Side-chain changes in an antibody Fv against a DUF3572 protein

The target was a DUF3572 domain-containing protein from unclassified Rhodobacterales: MVFDLASAEILAIKAIDWIAADNELFEIFLGSSGADLNDVKAGAKDNMFLGSVLDFILMDDDWVKAFCESKSFEFNEPFLARQFLPGGDLPNWT

The starting binder was an antibody Fv: VH: QVQLQQSGAELVRPGTSVKISCKASGYTLNAKEIGWVKQRPGHGLEWIGDIFSLLDITNYNEKFKGKATLTADTSSSTAYMQLSSLTSEDSAVYFCATDYKGHDYWGQGTTLTVSS VL: DIQMTQSSSSFSVSLGDRTTITCKASEDIGSGYAWFQQKPGNAPRLLISGLSGLQTGVPSRFSGSGSGKDYTLSITSLQTEDVATYYCQQRRSDPWTFGGGTKLEIK

Structure prediction before any mutation:
């Protein structure tokens, strides 16, 4: 359950683990972020980086569904977690 | 094929420490998130904590902070749990577990007996 | 912490009968539930997850249902290999917690 920054951080760390378990997806993530493995290890402790991990997963509804099923989250929780992490509380245009 | 192989049973005295290993094989990457579970007769199953071996990050159940220390060696795909200051309440079967592509995999269990 | 309560610690069932095992959560856990089967000397085996459903290799006579705080594992046409202890688990909130288990025996 995502309800604060700490729970959002845990969700994002599990998202990195889920991405890394799929070699093809991990290569796409590394390529899109410009990160290498050492950058990912350091970034797992950086809330700006954790936010960007969720931005990556949130681009694809099938990824969100597969991640949530694998890591036992409700399908709206990656979106909620993003809002707790830096850069996620963007202005609402409506 | 994902497999988790745990170290063998331990018989130890109160006040000592023990280290249980969990070796993973069949992954497409080195070590992954490894969870640890305690099982005592009459107390069911308790989640101890997780280690994200790739990231070197741990997440503990508050009840087990100070009792359990989770570590991993990614080069050998092995996770470790050290239990300190052992008492008879630590006598249990301990399991490691992981998920891989939506499926849970469990080690065979390690029986710890703490006897005075 | 979310508590998971299995009110029956054991009960006896005849072969071929339908049985249900219940579990009550202290809070709404939505689809964040799981059911495990464990036989003596073995690790628990995941049967059902609320989000991913029936696990590969688990007979279709097993089904899980529930919402809010009330959850049920159903076994239709009980077989001898179904004699085991069954645990519910919540995966909604850390720490993940298990029910106390329900031992299923043959009459």
């Amino acid at each position: 359950m995502v309800f604060d920054l700490a729970s959002a951080e845990i969700l994002a760390i599990k998202a990195i683990d889920w991405i890394a378990a799929d070699n093809e997806l991990f290569e796409i993530f590394l390529g899109s972020s410009g990160a290498d493995l050492n950058d990912v290890k350091a970034g797992a402790k950086d809330n700006m980086f954790l936010g960007s991990v969720l931005d990556f997963i949130l681009m694809d509804d099938d990824w969100v569904k597969a991640f949530c099923e694998s890591k036992s989250f409700e399908f709206n929780e990656p979106f909620l977690a993003r809002q707790f992490l830096p850069g996620g509380d963007l202005p609402n245009w409506t | 094929q994902v497999q988790l192989q745990q170290s063998g049973a331990e018989l130890v005295r109160p006040g000592t420490s023990v280290k249980i290993s969990c070796k993973a094989s069949g992954y497409t990457l080195n070590a992954k998130e490894i969870g640890w579970v305690k099982q005592r007769p009459g107390h069911g199953l308790e989640w101890i904590g997780d280690i994200f071996s790739l990231l070197d990050i741990t997440n503990y159940n508050e009840k087990f902070k100070g009792k359990a220390t989770l570590t991993a060696d990614t080069s050998s795909s092995t996770a470790y749990m050290q239990l300190s200051s052992l008492t008879s309440e630590d006598s249990a079967v301990y399991f490691c577990a992981t998920d891989y592509k939506g499926h849970d995999y469990w080690g065979q269990g390690t029986t710890l007996t703490v006897s005075s | 912490d979310i508590q998971m309560t299995q009110s029956s610690s054991s009960f006896s069932v005849s072969l071929g009968d339908r049985t249900t095992i219940t579990c009550k959560a202290s809070e709404d856990i939505g689809s964040g539930y799981a059911w495990f089967q464990q036989k003596p000397g073995n690790a628990p085996r995941l049967l059902i997850s609320g989000l991913s459903g029936l696990q590969t290799g688990v007979p279709s006579r097993f089904s899980g249902s529930g919402s809010g705080k009330d959850y049920t594992l159903s076994i239709t046409s009980l077989q001898t290999e179904d004699v085991a202890t069954y645990y519910c688990q919540q995966r909604r909130s850390d720490p993940w917690t298990f029910g106390g288990g329900t031992k299923l025996e043959i009459k």

The site included a target helix bearing Ile13, Lys14, Asp17 and Ala21, a hydrophobic patch around Leu37 and Ala44, and a largely polar stretch from Glu69 to Glu77. VH covered the helix and the patch and reached target Ser70 and Lys71, while VL lay along the polar stretch. Residues are numbered sequentially along each chain, not by an antibody convention. All structures were computed, so every effect on binding is a prediction rather than a measurement.

In step 1, VH glutamate 33 was changed to tyrosine and VL arginine 92 to isoleucine, and the complex was predicted to form far less readily. VH Glu33 had made salt bridges with target Lys14 and Lys71, and VL Arg92 with target Glu77. The variant could not be placed reliably, so its contacts were unknown. Losing charge pairs on both chains was a plausible cause, and the starting design remained the current lead.

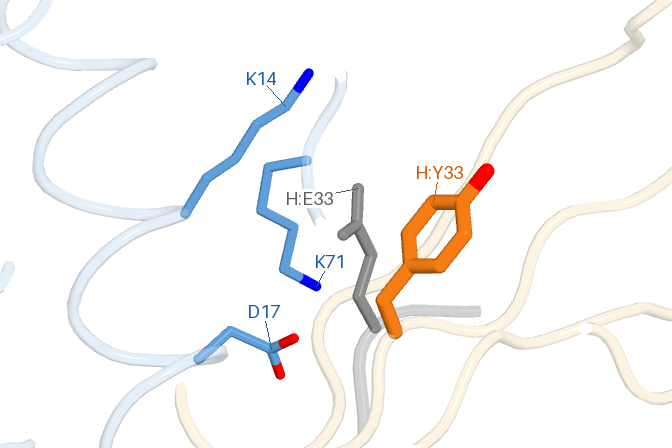
VH glutamate 33 (gray) to tyrosine (orange) is shown with target Lys14, Asp17 and Lys71 (blue). Throughout, dashed lines are the polar contacts of just the one model drawn; the text counts only contacts that most of the models share.

The step 2 variant, VH lysine 32 to leucine with VH aspartate 99 to asparagine, showed improved predicted binding. VH Lys32 had paired with target Asp17 but lay near the like charge of target Lys71; leucine only grazed Asp17. VH Asn99 gave up a salt bridge to target Lys71, but kept the hydrogen bond to target Ser70 and packed against it. Relief of repulsion may have helped outweigh the lost salt bridges. Both changes were carried forward.

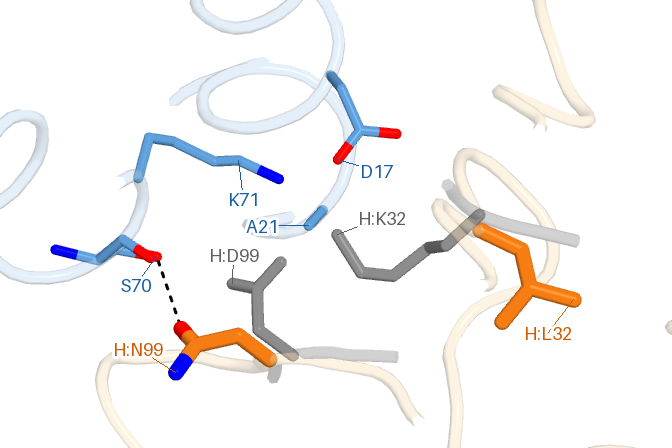
VH lysine 32 to leucine and aspartate 99 to asparagine appear with target Asp17, Ser70 and Lys71.

In step 3, the mutant with VH asparagine 30 to serine and VL glycine 32 to leucine was expected to bind more avidly than the current lead. VH Ser30 traded a hydrogen bond to target Asn23 for one to the backbone of target Ala20. VL Leu32 lay against target Ser72, Phe73 and Glu74, where glycine had scarcely made contact. Filling that space probably helped, although neither change was tested alone. This variant became the current lead.

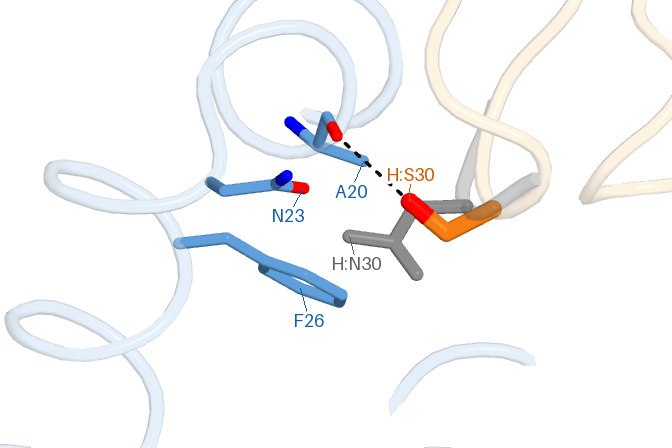
VH asparagine 30 to serine is shown with target Ala20, Asn23 and Phe26.

With VH isoleucine 57 to valine and VL glycine 30 to isoleucine in step 4, modelled recognition was far poorer. VH Val57 still met target Ile13, and VL Ile30 packed against target Glu74. However, VL Ser31 lost its backbone hydrogen bond to that glutamate, and VL Leu32 left target Ser72 and Phe73. A branched residue in place of flexible glycine may have distorted the loop. Neither change was kept.

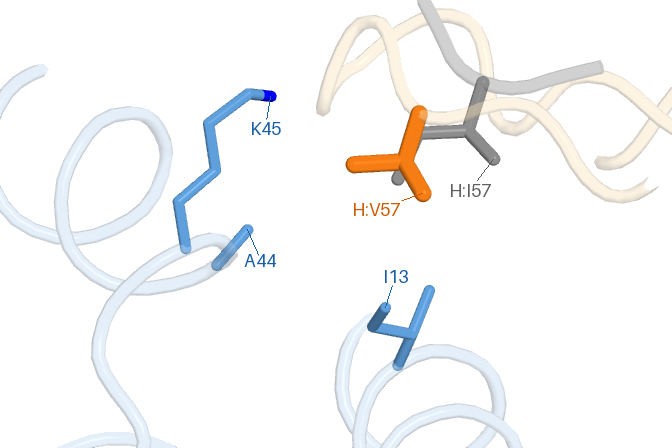
VH isoleucine 57 to valine is shown with target Ile13, Ala44 and Lys45.

Introduced in step 5, VH alanine 31 to valine and VL leucine 32 to tyrosine were a predicted setback for binding. VH Val31 added contact with target Ala21, and VL Tyr32 hydrogen-bonded to target Glu77 and the Glu74 backbone. Yet packing on target Ser72 was lost at that position, as was the VL Ser31 hydrogen bond. The new polar contacts apparently did not repay the disturbance, and the current lead stood.

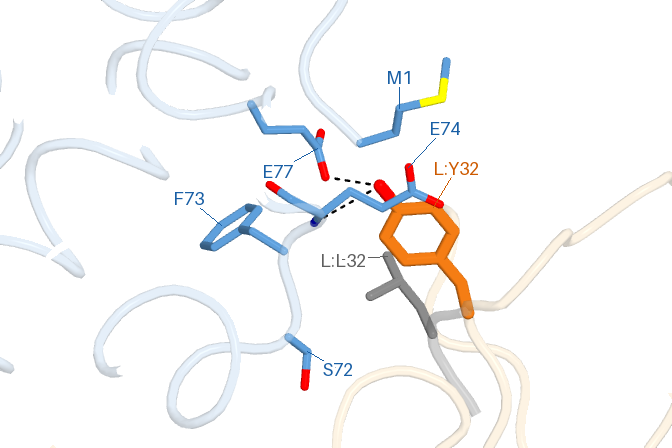
VL leucine 32 to tyrosine appears with target Ser72, Phe73, Glu74 and Glu77.

When step 6 changed VH serine 30 to isoleucine and VH alanine 31 to glycine, the complex was predicted to form about as readily. The serine's hydrogen bond and the alanine's packing, both to target Ala20, gave way to glancing contacts, while VH Leu54 gained packing on target Leu37 and Lys41. These effects may have balanced. The changes were not adopted.

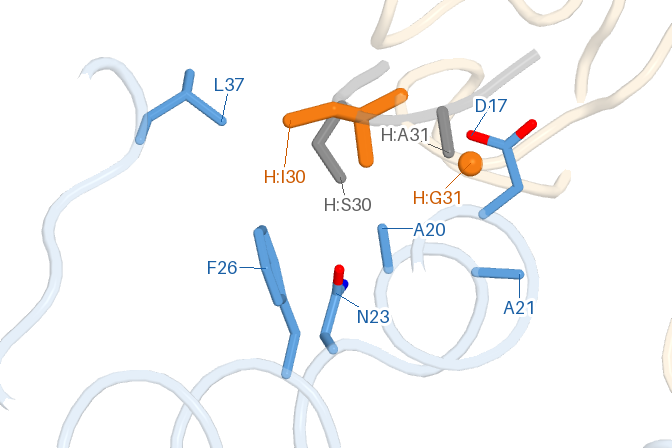
VH serine 30 to isoleucine and alanine 31 to glycine appear with target Asp17, Ala20, Ala21 and Phe26.

The step 7 variant, VH leucine 32 to phenylalanine with VL leucine 51 to valine, showed essentially unchanged computed binding. Like leucine, VH Phe32 only brushed target Asp17, so the ring found little to cover. VL Val51 kept target Glu69 and Phe75 as partners and exchanged Ser72 for Cys68. Both positions seemed to tolerate another nonpolar side chain, but the leucines stayed.

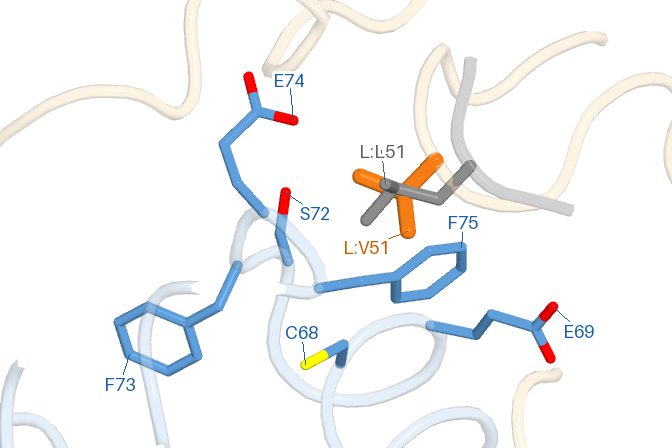
VL leucine 51 to valine is shown with target Cys68, Glu69, Ser72 and Phe75.

In step 8, the mutant with VH alanine 31 to threonine and VH glycine 102 to tryptophan was expected to bind less avidly than the current lead. VH Thr31 still rested on target Ala20, and VH Trp102 reached target Ala66, but VH Phe52 lost contact with target Lys14. The contacts did not clearly explain the decline, and the pair was discarded.

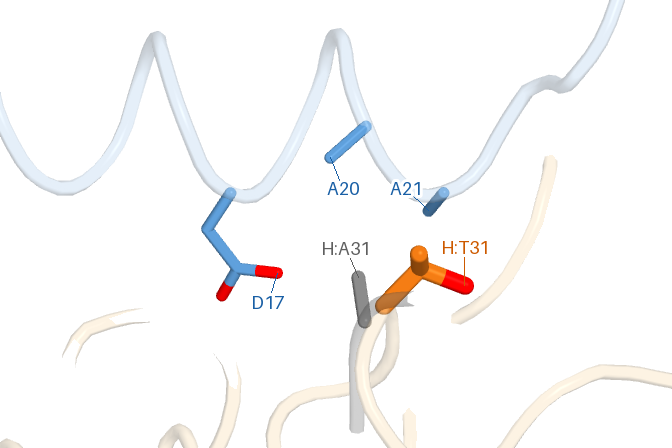
VH alanine 31 to threonine is shown with target Asp17, Ala20 and Ala21.

With VH leucine 55 to tyrosine and VH lysine 101 to asparagine in step 9, predicted recognition was far poorer. VH Tyr55 kept the leucine's contacts with target Ile16 and Ala44, adding Ile13 and a hydrogen bond to the Asp17 backbone. VH Asn101 lost the lysine's contact with target Asp22. Removing a positive charge beside an acidic residue, or crowding the hydrophobic patch, could have been costly. Neither change was retained.

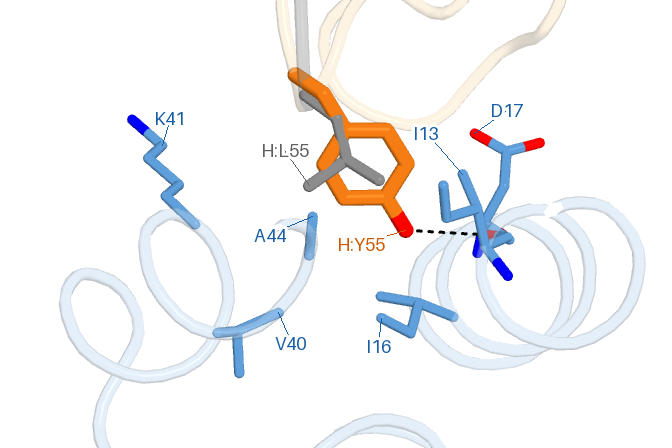
VH leucine 55 to tyrosine appears with target Ile13, Ile16, Asp17 and Ala44.

Introduced in step 10, VH asparagine 99 to leucine and VL arginine 92 to serine were a setback for modelled binding. The VH Leu99 side chain could not hydrogen-bond to target Ser70. VL Ser92 made a backbone hydrogen bond with target Met1 but had no charge to pair with target Glu77. Either lost polar interaction might have accounted for the result, and the current lead was kept.

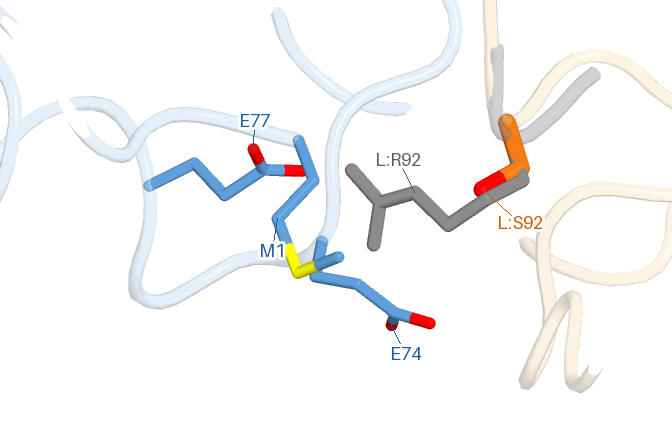
VL arginine 92 to serine is shown with target Met1, Glu74 and Glu77.

When step 11 changed VH asparagine 99 to glutamine and VL arginine 91 to isoleucine, the complex was predicted to form far less readily. Glutamine, carrying the same amide one carbon farther out, lost the hydrogen bond to target Ser70. VL Ile91 still met target Ser72, but the binder shifted, and VL Ser31, Leu51 and Trp96 all lost contacts. Either change could have prompted the shift, and both were dropped.

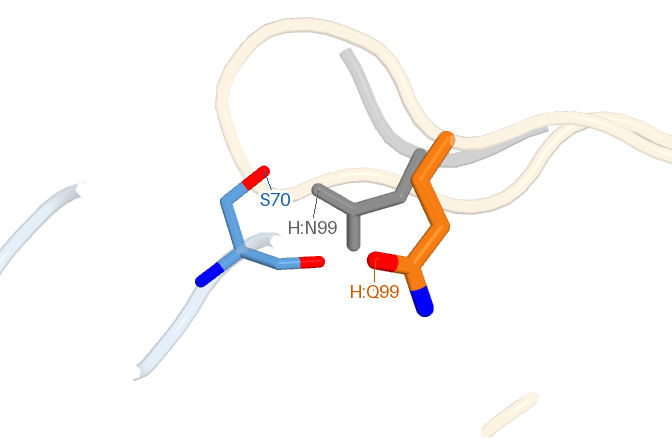
VH asparagine 99 to glutamine is shown with target Ser70.

The step 12 variant, VL leucine 32 to arginine with VL arginine 91 to glutamate, showed greatly reduced predicted binding. VL Arg32 formed a salt bridge with target Glu77, and both new residues hydrogen-bonded to target Ser72. However, much of the leucine's packing disappeared, along with the VL Ser31 hydrogen bond. Charged groups are costly to strip of water, which may have outweighed their new bonds. The current lead was unchanged.

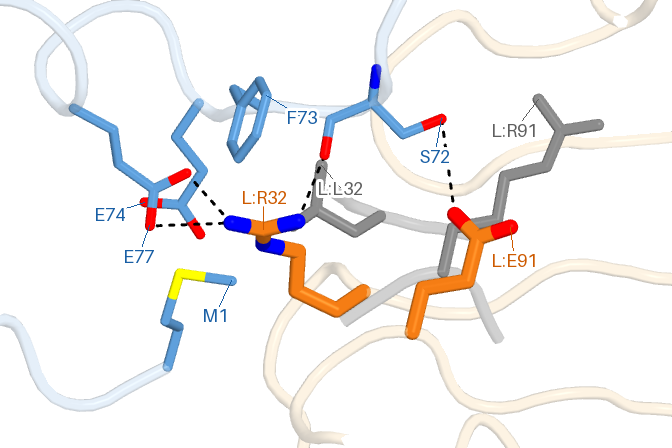
VL leucine 32 to arginine and arginine 91 to glutamate appear with target Ser72, Phe73, Glu74 and Glu77.

In step 13, the mutant with VH serine 30 to aspartate and VH leucine 55 to tyrosine was expected to bind less avidly than the current lead. VH Asp30 lost the serine's contacts with target Ala20 and Phe26, while VH Tyr55 spread onto target Ile13 and Lys41. As in step 9, broader packing by this tyrosine accompanied a poorer prediction, suggesting that leucine fitted better, though the tyrosine was never tested alone. The pair was set aside.

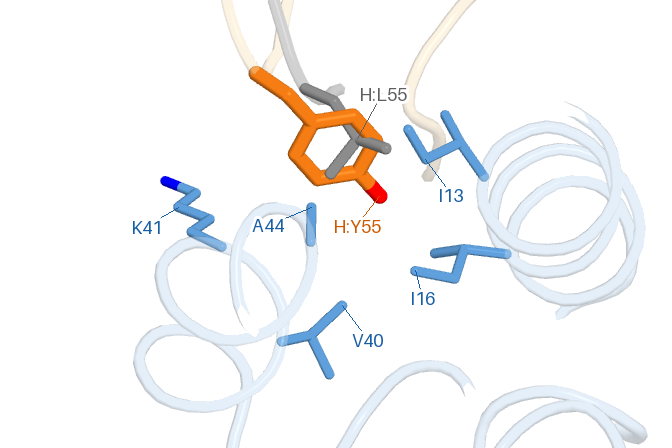
VH leucine 55 to tyrosine is shown with target Ile13, Ile16, Lys41 and Ala44.

With VH serine 30 to alanine and VH glutamate 33 to aspartate in step 14, computed recognition was essentially intact. VH Ala30 made no lasting contact, again suggesting that the serine's hydrogen bond was dispensable. VH Asp33 preserved the salt bridge to target Lys71, so a shorter acid appeared sufficient. Neither change was carried forward.

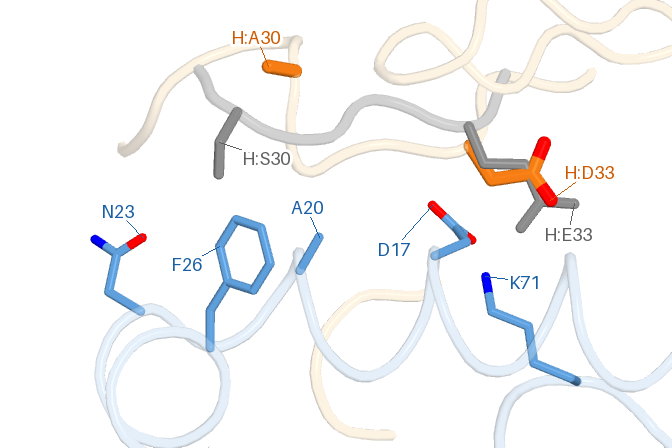
VH serine 30 to alanine and glutamate 33 to aspartate appear with target Asp17, Ala20, Phe26 and Lys71.

Introduced in step 15, VL leucine 32 to methionine and VL arginine 91 to proline were a large predicted setback. Both new residues kept their predecessors' contacts, but VL Trp96 left target Ser72, and VL Arg92 switched its salt bridge from target Glu77 to Glu74. Proline restricts the backbone and may have reshaped this loop. The current lead stood.

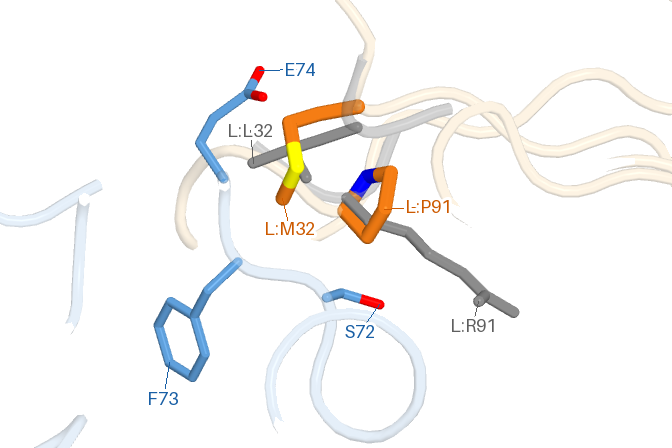
VL leucine 32 to methionine and arginine 91 to proline appear with target Ser72, Phe73 and Glu74.

When step 16 changed VH leucine 29 to serine and VH phenylalanine 52 to isoleucine, the complex was predicted to form more readily. VH Leu29 had no stable contact in the current lead, whereas serine hydrogen-bonded to the backbone of target Ala20 and packed against Ala21. VH Ile52 kept target Ile13 and Lys14 as partners and added Asp17. VH Glu33 regained its salt bridge to target Lys14, so the smaller side chains may have let VH settle against the helix. Both were kept.

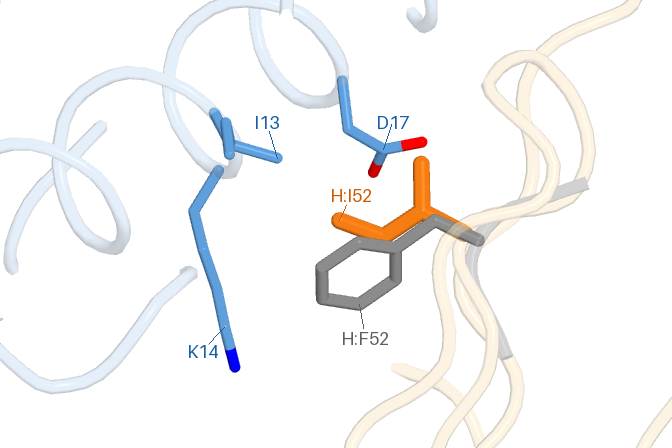
VH phenylalanine 52 to isoleucine is shown with target Ile13, Lys14 and Asp17.

The best design combined the changes of steps 2, 3 and 16 and was predicted to bind far better than the start, with a confidently modelled interface: VH: QVQLQQSGAELVRPGTSVKISCKASGYTSSALEIGWVKQRPGHGLEWIGDIISLLDITNYNEKFKGKATLTADTSSSTAYMQLSSLTSEDSAVYFCATNYKGHDYWGQGTTLTVSS VL: DIQMTQSSSSFSVSLGDRTTITCKASEDIGSLYAWFQQKPGNAPRLLISGLSGLQTGVPSRFSGSGSGKDYTLSITSLQTEDVATYYCQQRRSDPWTFGGGTKLEIK

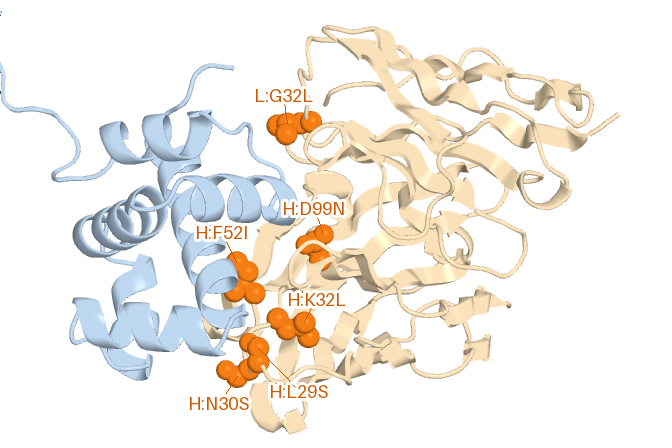
The final complex is shown with the target pale blue, the binder pale orange and the changed side chains as orange spheres.

Because changes came in pairs, preferences at single positions remained inferences. Along the target helix, the predictions favored small residues at VH 29 and 31, an uncharged one at VH 32, isoleucine at VH 52, and an acid at VH 33 facing target Lys14 and Lys71. Aliphatic VH Leu54, Leu55 and Ile57 covered the hydrophobic surface. Along the polar stretch, they favored asparagine at VH 99 for target Ser70, leucine at VL 32 across target Ser72 to Glu74, and arginines at VL 91 and 92 for target Ser72 and Glu77.

The predictions disfavored variants that removed the charge pairs of VH 33 and VL 92, replaced VL Arg91, put tyrosine at VH 55, or added bulk at VL Gly30, VH Ala31 or VH Gly102. Overall, they favored side chains that fitted the available space while leaving neighboring loop contacts largely in place.